A helical minibinder for a phosphate transport protein

We began with a 63-residue minibinder, two helices joined by a loop, that had no well-defined position on its target. That target was the substrate-binding protein of an ABC-type phosphate transport system from Pseudoteredinibacter. Every structure and outcome here was computed, and none was tested at the bench.

The target sequence: MQKISTKVDPDFPGGFQRWLRLSATSFFLALLCIVSHAASSDHGIAVIANQQVDAASLSPTRLKSIFGMRTTTWKNGQPIRVFVLKDNNPLHVRFTKDVLQTYPYNLRRIWERRVYSGTGLAPTVVNSEGEMLKLIAETDNAIGYIQHHNIDQNVKVLEIR

The starting binder: SREEEIATLREIMRVLDKEEQALDDLHFESGIKDNPELQALYLKIGQAIDDAMKAVENAEEAL

Here is the predicted structure of the unmutated complex.
């Protein structure tokens, strides 16, 4: 019976193999710390709704469905009034990329498909965060977004969890 | 567990969202708008993806 001669010693004596494994372990631990800190960011953007809206929180899935105009009613059956800034607005760009995990161009094409196919409506476009605050505060069933530091007491903030 | 089921449904949603983006890219970056028969098929595929996403959302809410 021929002995298999291709057995390679997997354990180098000395420090090279141990150094490589220690370096890899340190790299993974550092990477895990970086990922954990990045994953906890709120991006400085708040999701806001009319005070009348009977919800305190939304899942990320539900939030994306609402702004994609796939979910069209609150749990009480009332129509959701979705407000967005213009596609080229920097807050809109950050909201769609950081919060909805998509791009303004993709989101607009989803809206166009729903309108064209008769399965939904496009959201209402507003021209500024000031207009967003005003319209959310005075419109039943309304939802939108704003920079966190621009929130006022006339709207409620929905937790995303 | 309930949390594991929700996590699985959210992963399914992430995959469906990625496929929706890929379909929209194909639809708008190809010359597909100039072929009405193929455009109709792509809109039908998009509706099927949307229906699947609705079902996943409803399943998550039911948990």
């Amino acid at each position: 019976m021929q002995k298999i001669s291709t057995k390679v010693d997997p354990d180098f004596p000395g420090g090279f193999q141990r150094w490589l494994r220690l370096s890899a372990t340190s790299f993974f631990l550092a990477l895990l710390c970086i990922v954990s800190h990045a994953a906890s960011s709120d991006h400085g953007i708040a999701v806001i709704a009319n005070q009348q809206v009977d919800a305190a929180s939304l899942s990320p899935t539900r939030l994306k469905s609402i702004f994609g105009m796939r979910t069209t009613t609150w749990k009480n059956g009332q129509p959701i009034r979705v407000f967005v800034l213009k596609d080229n607005n920097p807050l809109h760009v950050r909201f769609t990329k950081d919060v909805l995990q998509t791009y303004p161009y993709n989101l607009r094409r989803i809206w166009e498909r729903r309108v064209y196919s008769g399965t939904g409506l496009a959201p209402t476009v507003v021209n500024s965060e000031g207009e967003m605050l005003k319209l959310i505060a005075e419109t039943d069933n309304a939802i939108g977004y704003i920079q966190h530091h621009n929130i006022d007491q006339n709207v409620k903030v929905l937790e995303i969890r | 567990s309930r949390e594991e089921e929700i996590a699985t449904l959210r992963e399914i949603m992430r995959v469906l969202d990625k496929e929706e983006q890929a379909l929209d890219d194909l639809h708008f970056e190809s010359g597909i708008k100039d072929n009405p028969e193929l455009q109709a098929l792509y809109l039908k595929i998009g509706q099927a993806i949307d229906d699947a996403m609705k079902a996943v959302e409803n399943a998550e809410e039911a948990l």

Each mutant was compared with the parent sequence, meaning the best design up to that point.

When we made D17E in the first helix, with Y42R and G46D in the second, predicted binding went down. Neither parent nor mutant settled on the target, so there were no contacts to explain the drop.

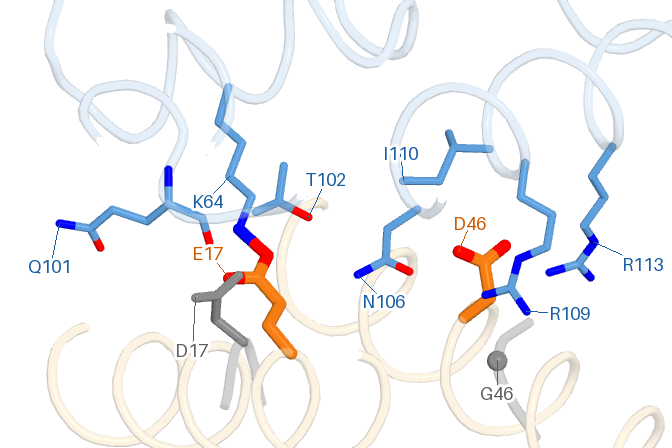
G46D and D17E near target R109, I110 and R113, with the old binder overlaid on the new pose, old side chains in gray, new ones in orange and target residues in blue. These views use one predicted model apiece and draw its polar contacts as dashes; only those that persist from model to model count as bonds in the text.

With F28E, G46D and E57I in place, the binder was predicted to underperform the parent sequence. This added two acids and removed one, and the placement remained uncertain.

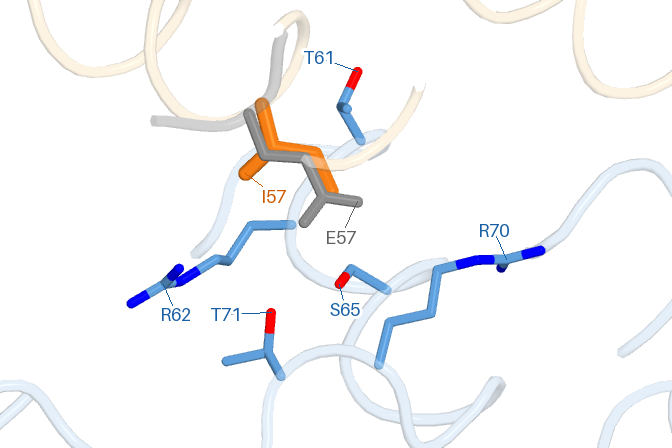
E57I with target T61, R62, S65 and R70.

For E20I, K54R and E60K, the computed call was worse. Two acids were gone and the binder was more positive, but again there was no reliable interface to inspect.

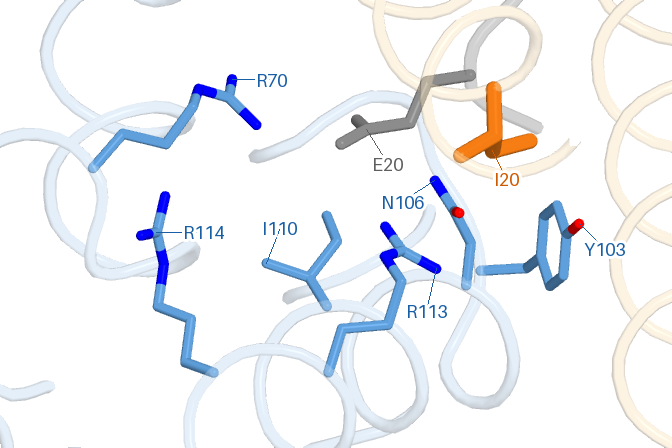
E20I with target R70, I110, R113 and R114.

When we made M13L, H27R and G46D, predicted binding rose sharply, and a defined pose appeared. On the first helix, L13 grazed target T61 and R27 lay against target Y116. On the second, D46 formed a salt bridge with target R113. G46D had already featured in two unsuccessful mutants, so it was not sufficient in every setting, and the credit belonged to the trio. This became the parent sequence.

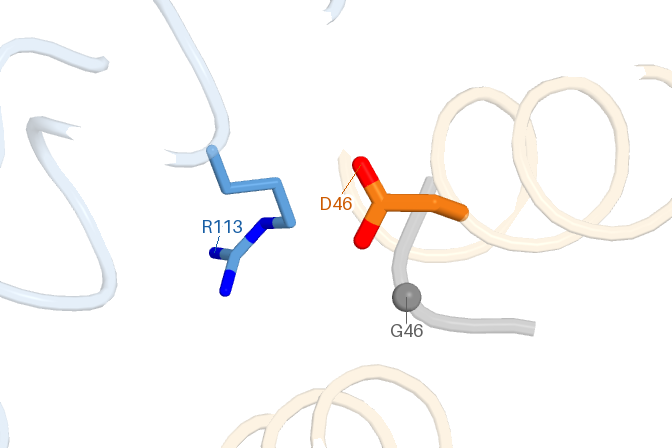
G46D with target R113.

With V56L and E57I in place, late in the second helix, the binder outperformed the parent sequence in the prediction. V56 had made no consistent contact, whereas the longer leucine reached target T61. I57 gave up the glutamate's salt bridges to target R62 and R70 and its hydrogen bond to S65, and packed against T61 and R62. Nonpolar contact with the threonine methyl and the arginine stalk may have made up for that.

The pose also shifted. Binder K33 and Q39 engaged target Y116, and binder Y42 met target R113. Meanwhile, binder R10, L43 and D46 lost their links to target T61, S117 and R113, respectively. We kept both mutations.

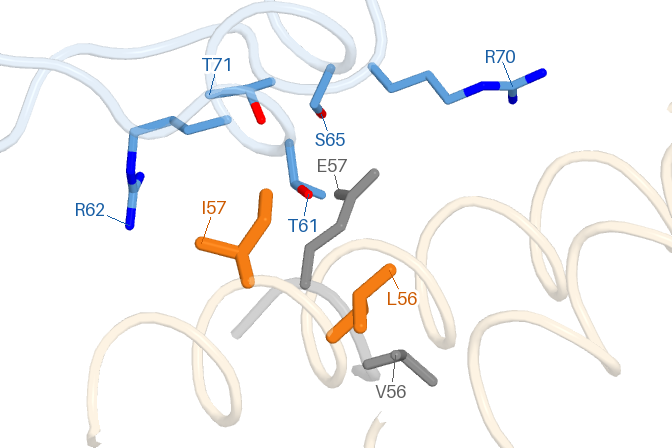
E57I and V56L with target T61, R62, S65 and R70.

For F28E and Y42R, the computed call was much worse. F28 had rested on target R109, and Y42 on target R113 and Y116. With both rings replaced by charges, the pose became unreliable. An arginine at 42 could plausibly have been repelled by R113, though this pair could not separate the two effects.

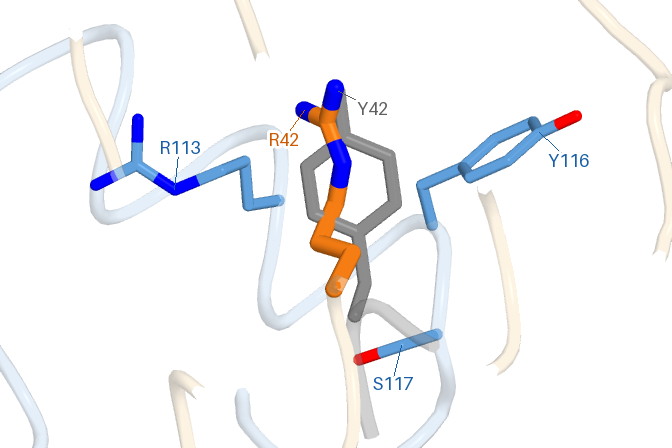
Y42R with target R113, Y116 and S117.

When we made F28A, D46G and M53E, predicted binding went up. A28 no longer reached target R109, and G46 surrendered the aspartate's bonds to target R70 and S117. In the middle of the second helix, E53 kept the methionine's packing on target S65, added a hydrogen bond to it, and paired with R70 as binder D50 let go. Binder Q39 also gained a hydrogen bond to the backbone of target Y116. Evidently neither F28 nor D46 was indispensable, and all three mutations went forward.

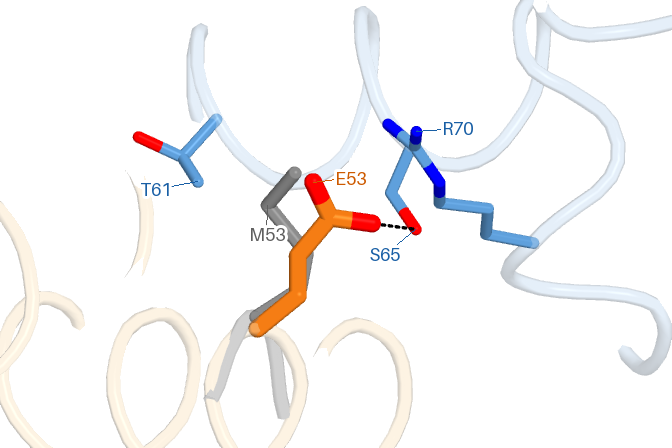
M53E with target T61, S65 and R70.

With D17E, Y42R and E53M in place, the binder was predicted to fall far short of the parent sequence, and it had no dependable pose. D17 had only brushed target R113. The larger sacrifices appeared to be the ring of Y42, against target R113 and Y116, and the polar bonds from E53 to target S65 and R70.

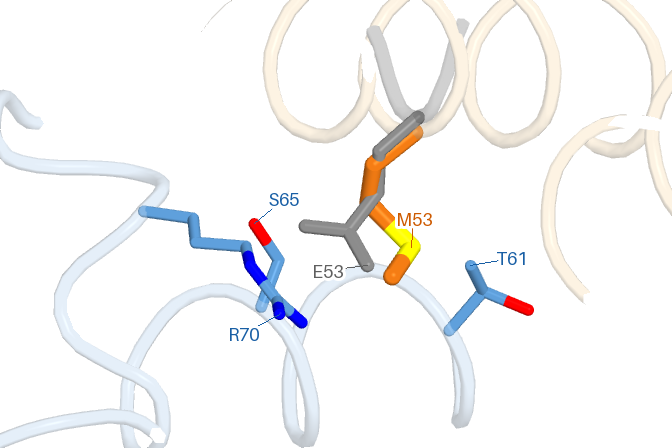
E53M with target T61, S65 and R70, the mutant overlaid on the parent's pose.

For L38W, Q39Y and I57R, the computed call was much worse, with no settled placement. Early in the second helix, L38 had skimmed target Y116 and Q39 had bonded to its backbone, so two large rings may have crowded that spot. At the far end, R57 put a positive charge where isoleucine had packed against target R62.

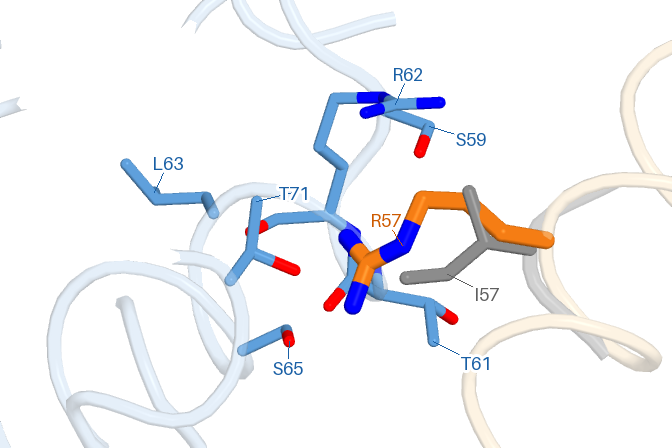
I57R with target T61, R62 and S65, the mutant overlaid on the parent's pose.

When we made Q39N and I57E, predicted binding dropped steeply and the pose was lost. Asparagine kept the amide but was one carbon shorter, perhaps too short to reach the backbone of target Y116. Glutamate removed the nonpolar packing on target T61 and R62, although an earlier parent had docked with E57.

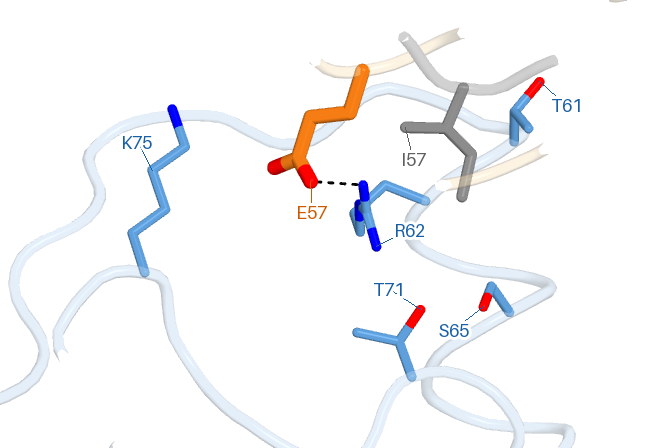
I57E with target T61, R62, S65 and T71.

With L38Y, Q39N and E53M in place, the binder badly underperformed the parent sequence in the prediction. Again there was no trustworthy pose. The mutant enlarged one neighbor of target Y116, shortened another, and removed the acid that paired with target R70. Sharing Q39N with the previous mutant made that mutation a suspect.

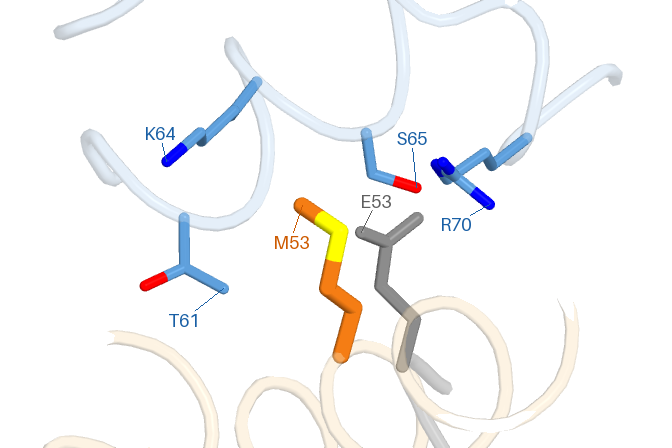
E53M with target T61, S65 and R70.

For D17E, L43S and E53M, the computed call was better. E17 made no lasting contact, and S43 only brushed target S117 and T119, where leucine had packed on T119. M53 retained the packing on target S65 without the polar bonds. However, binder E20 and D50 both gained salt bridges to target R70, which may have compensated. This became the parent sequence. Since D17E and E53M were tolerated here, suspicion for their earlier joint failure shifted toward Y42R.

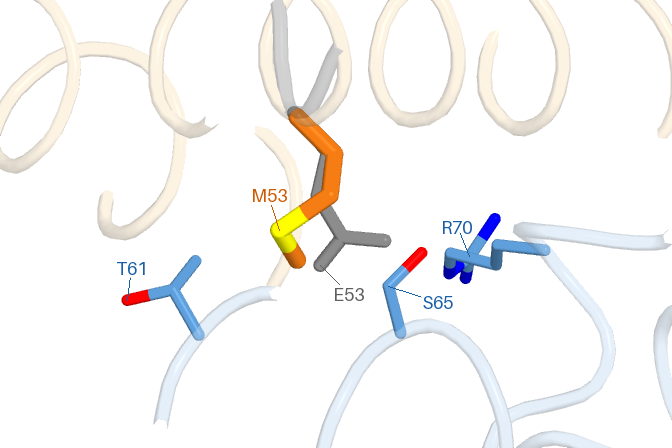
E53M with target T61, S65 and R70.

When we made E20M, D34R and G46S, predicted binding stayed about the same. M20 still packed on target R113 but lost the salt bridges to R70 and R113, while binder E17 picked up R113. In the loop, R34 grazed target Y116 just as the aspartate had, and binder K33 lost its backbone bond there. S46 added hydrogen bonds to target R114 and T119. Gains and losses seemed to cancel, and the parent stayed.

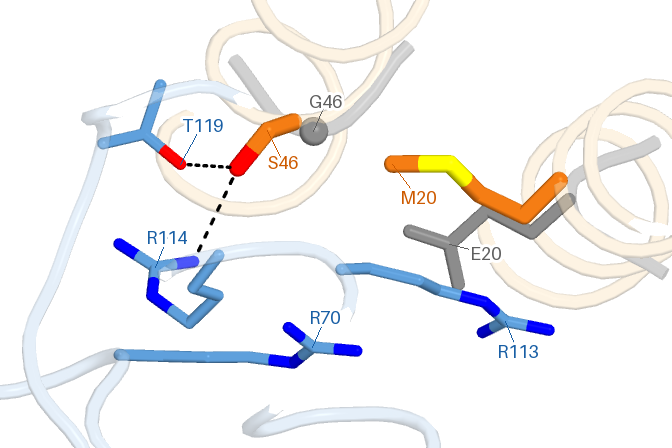
E20M and G46S with target R70, R113, R114 and T119.

With E20K, D50E and E61R in place, the binder was predicted to do far worse than the parent sequence, and its placement became uncertain. E20 had paired with target R70 and R113, D50 with R70 and R114, and binder E61 with target R62. Two charge reversals facing arginines suggested repulsion, and lengthening the acid at 50 may also have disturbed its fit.

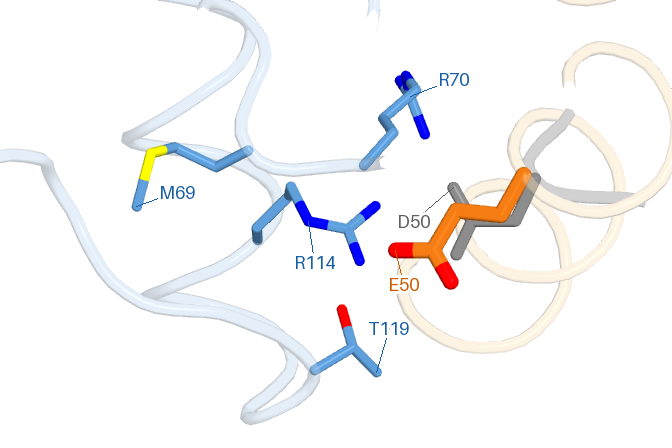
D50E with target R70, R114 and T119, the mutant overlaid on the parent's pose.

For D50N, E60F and E61D, the computed call was much worse, again without a clear pose. N50 lacked the charge that had held target R70 and R114. Near the binder's C-terminus, F60 could not replace the glutamate's hydrogen bond to target T61, and the shorter D61 may have struggled to reach target S59 and R62.

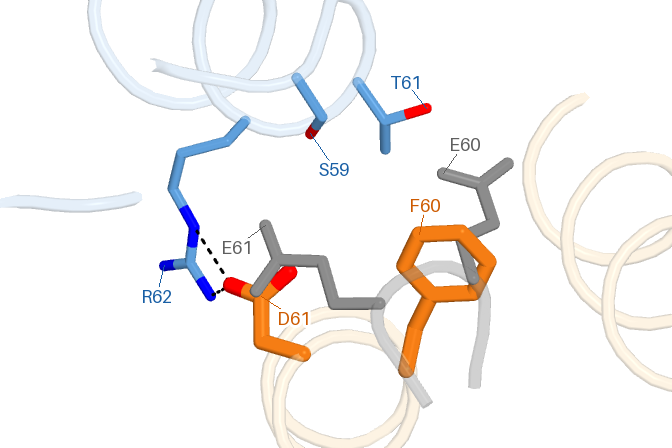
E61D and E60F with target S59, T61 and R62.

When we made I32W and D34M in the loop, with Q39L just beyond it, predicted binding fell a long way. W32 made no steady contact, where isoleucine had brushed target Y116. M34 and L39 both packed on that tyrosine, but leucine could not supply the glutamine's hydrogen bond. Binder K33 and N35 lost their backbone bonds to Y116 too, and R27 lost its packing. Nonpolar contact apparently could not substitute for that network.

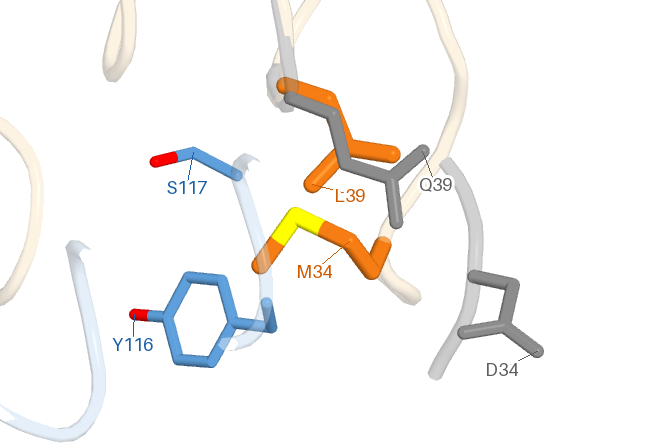
Q39L and D34M with target Y116 and S117.

The best design therefore carried M13L, D17E, H27R, F28A, L43S, V56L and E57I, with positions 46 and 53 back at their starting residues. It had a confidently modelled interface and was predicted to bind far better than the start.

Its sequence: SREEEIATLREILRVLEKEEQALDDLRAESGIKDNPELQALYSKIGQAIDDAMKALINAEEAL

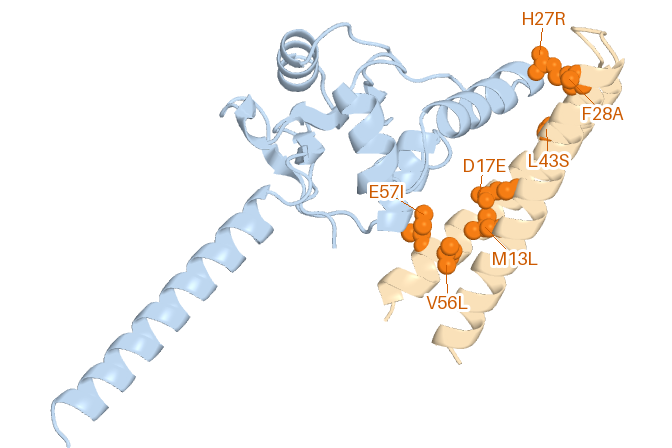
The final complex, with the target pale blue, the binder pale orange and side chains that differ from the start as orange spheres.

So what did this target want? The mutations always came in groups, so the lessons about single positions were inferences. Around target Y116, the predictions favored glutamine at binder position 39, tyrosine at 42, packing from R27, and a loop that offered backbone hydrogen bonds at 33 and 35. Every mutant that replaced Q39 or Y42 fared worse.

Across from the target's arginines, they favored acids: E20 for R70 and R113, D24 for R109 and R113, and D50 for R70 and R114. Methionine at 20 was tolerated in a mutant where binder E17 took over R113.

Along the second helix, they favored nonpolar packing, with I49 on target R70, L56 on T61, and I57 on T61 and R62. Position 53 accepted methionine or glutamate against target S65, and binder E60 and E61 added polar bonds to target T61, S59 and R62. The things to avoid, by these predictions, were new positive charges facing the arginines, large rings at 32, 38 and 39, and trading the hydrogen bonds around target Y116 for nonpolar bulk.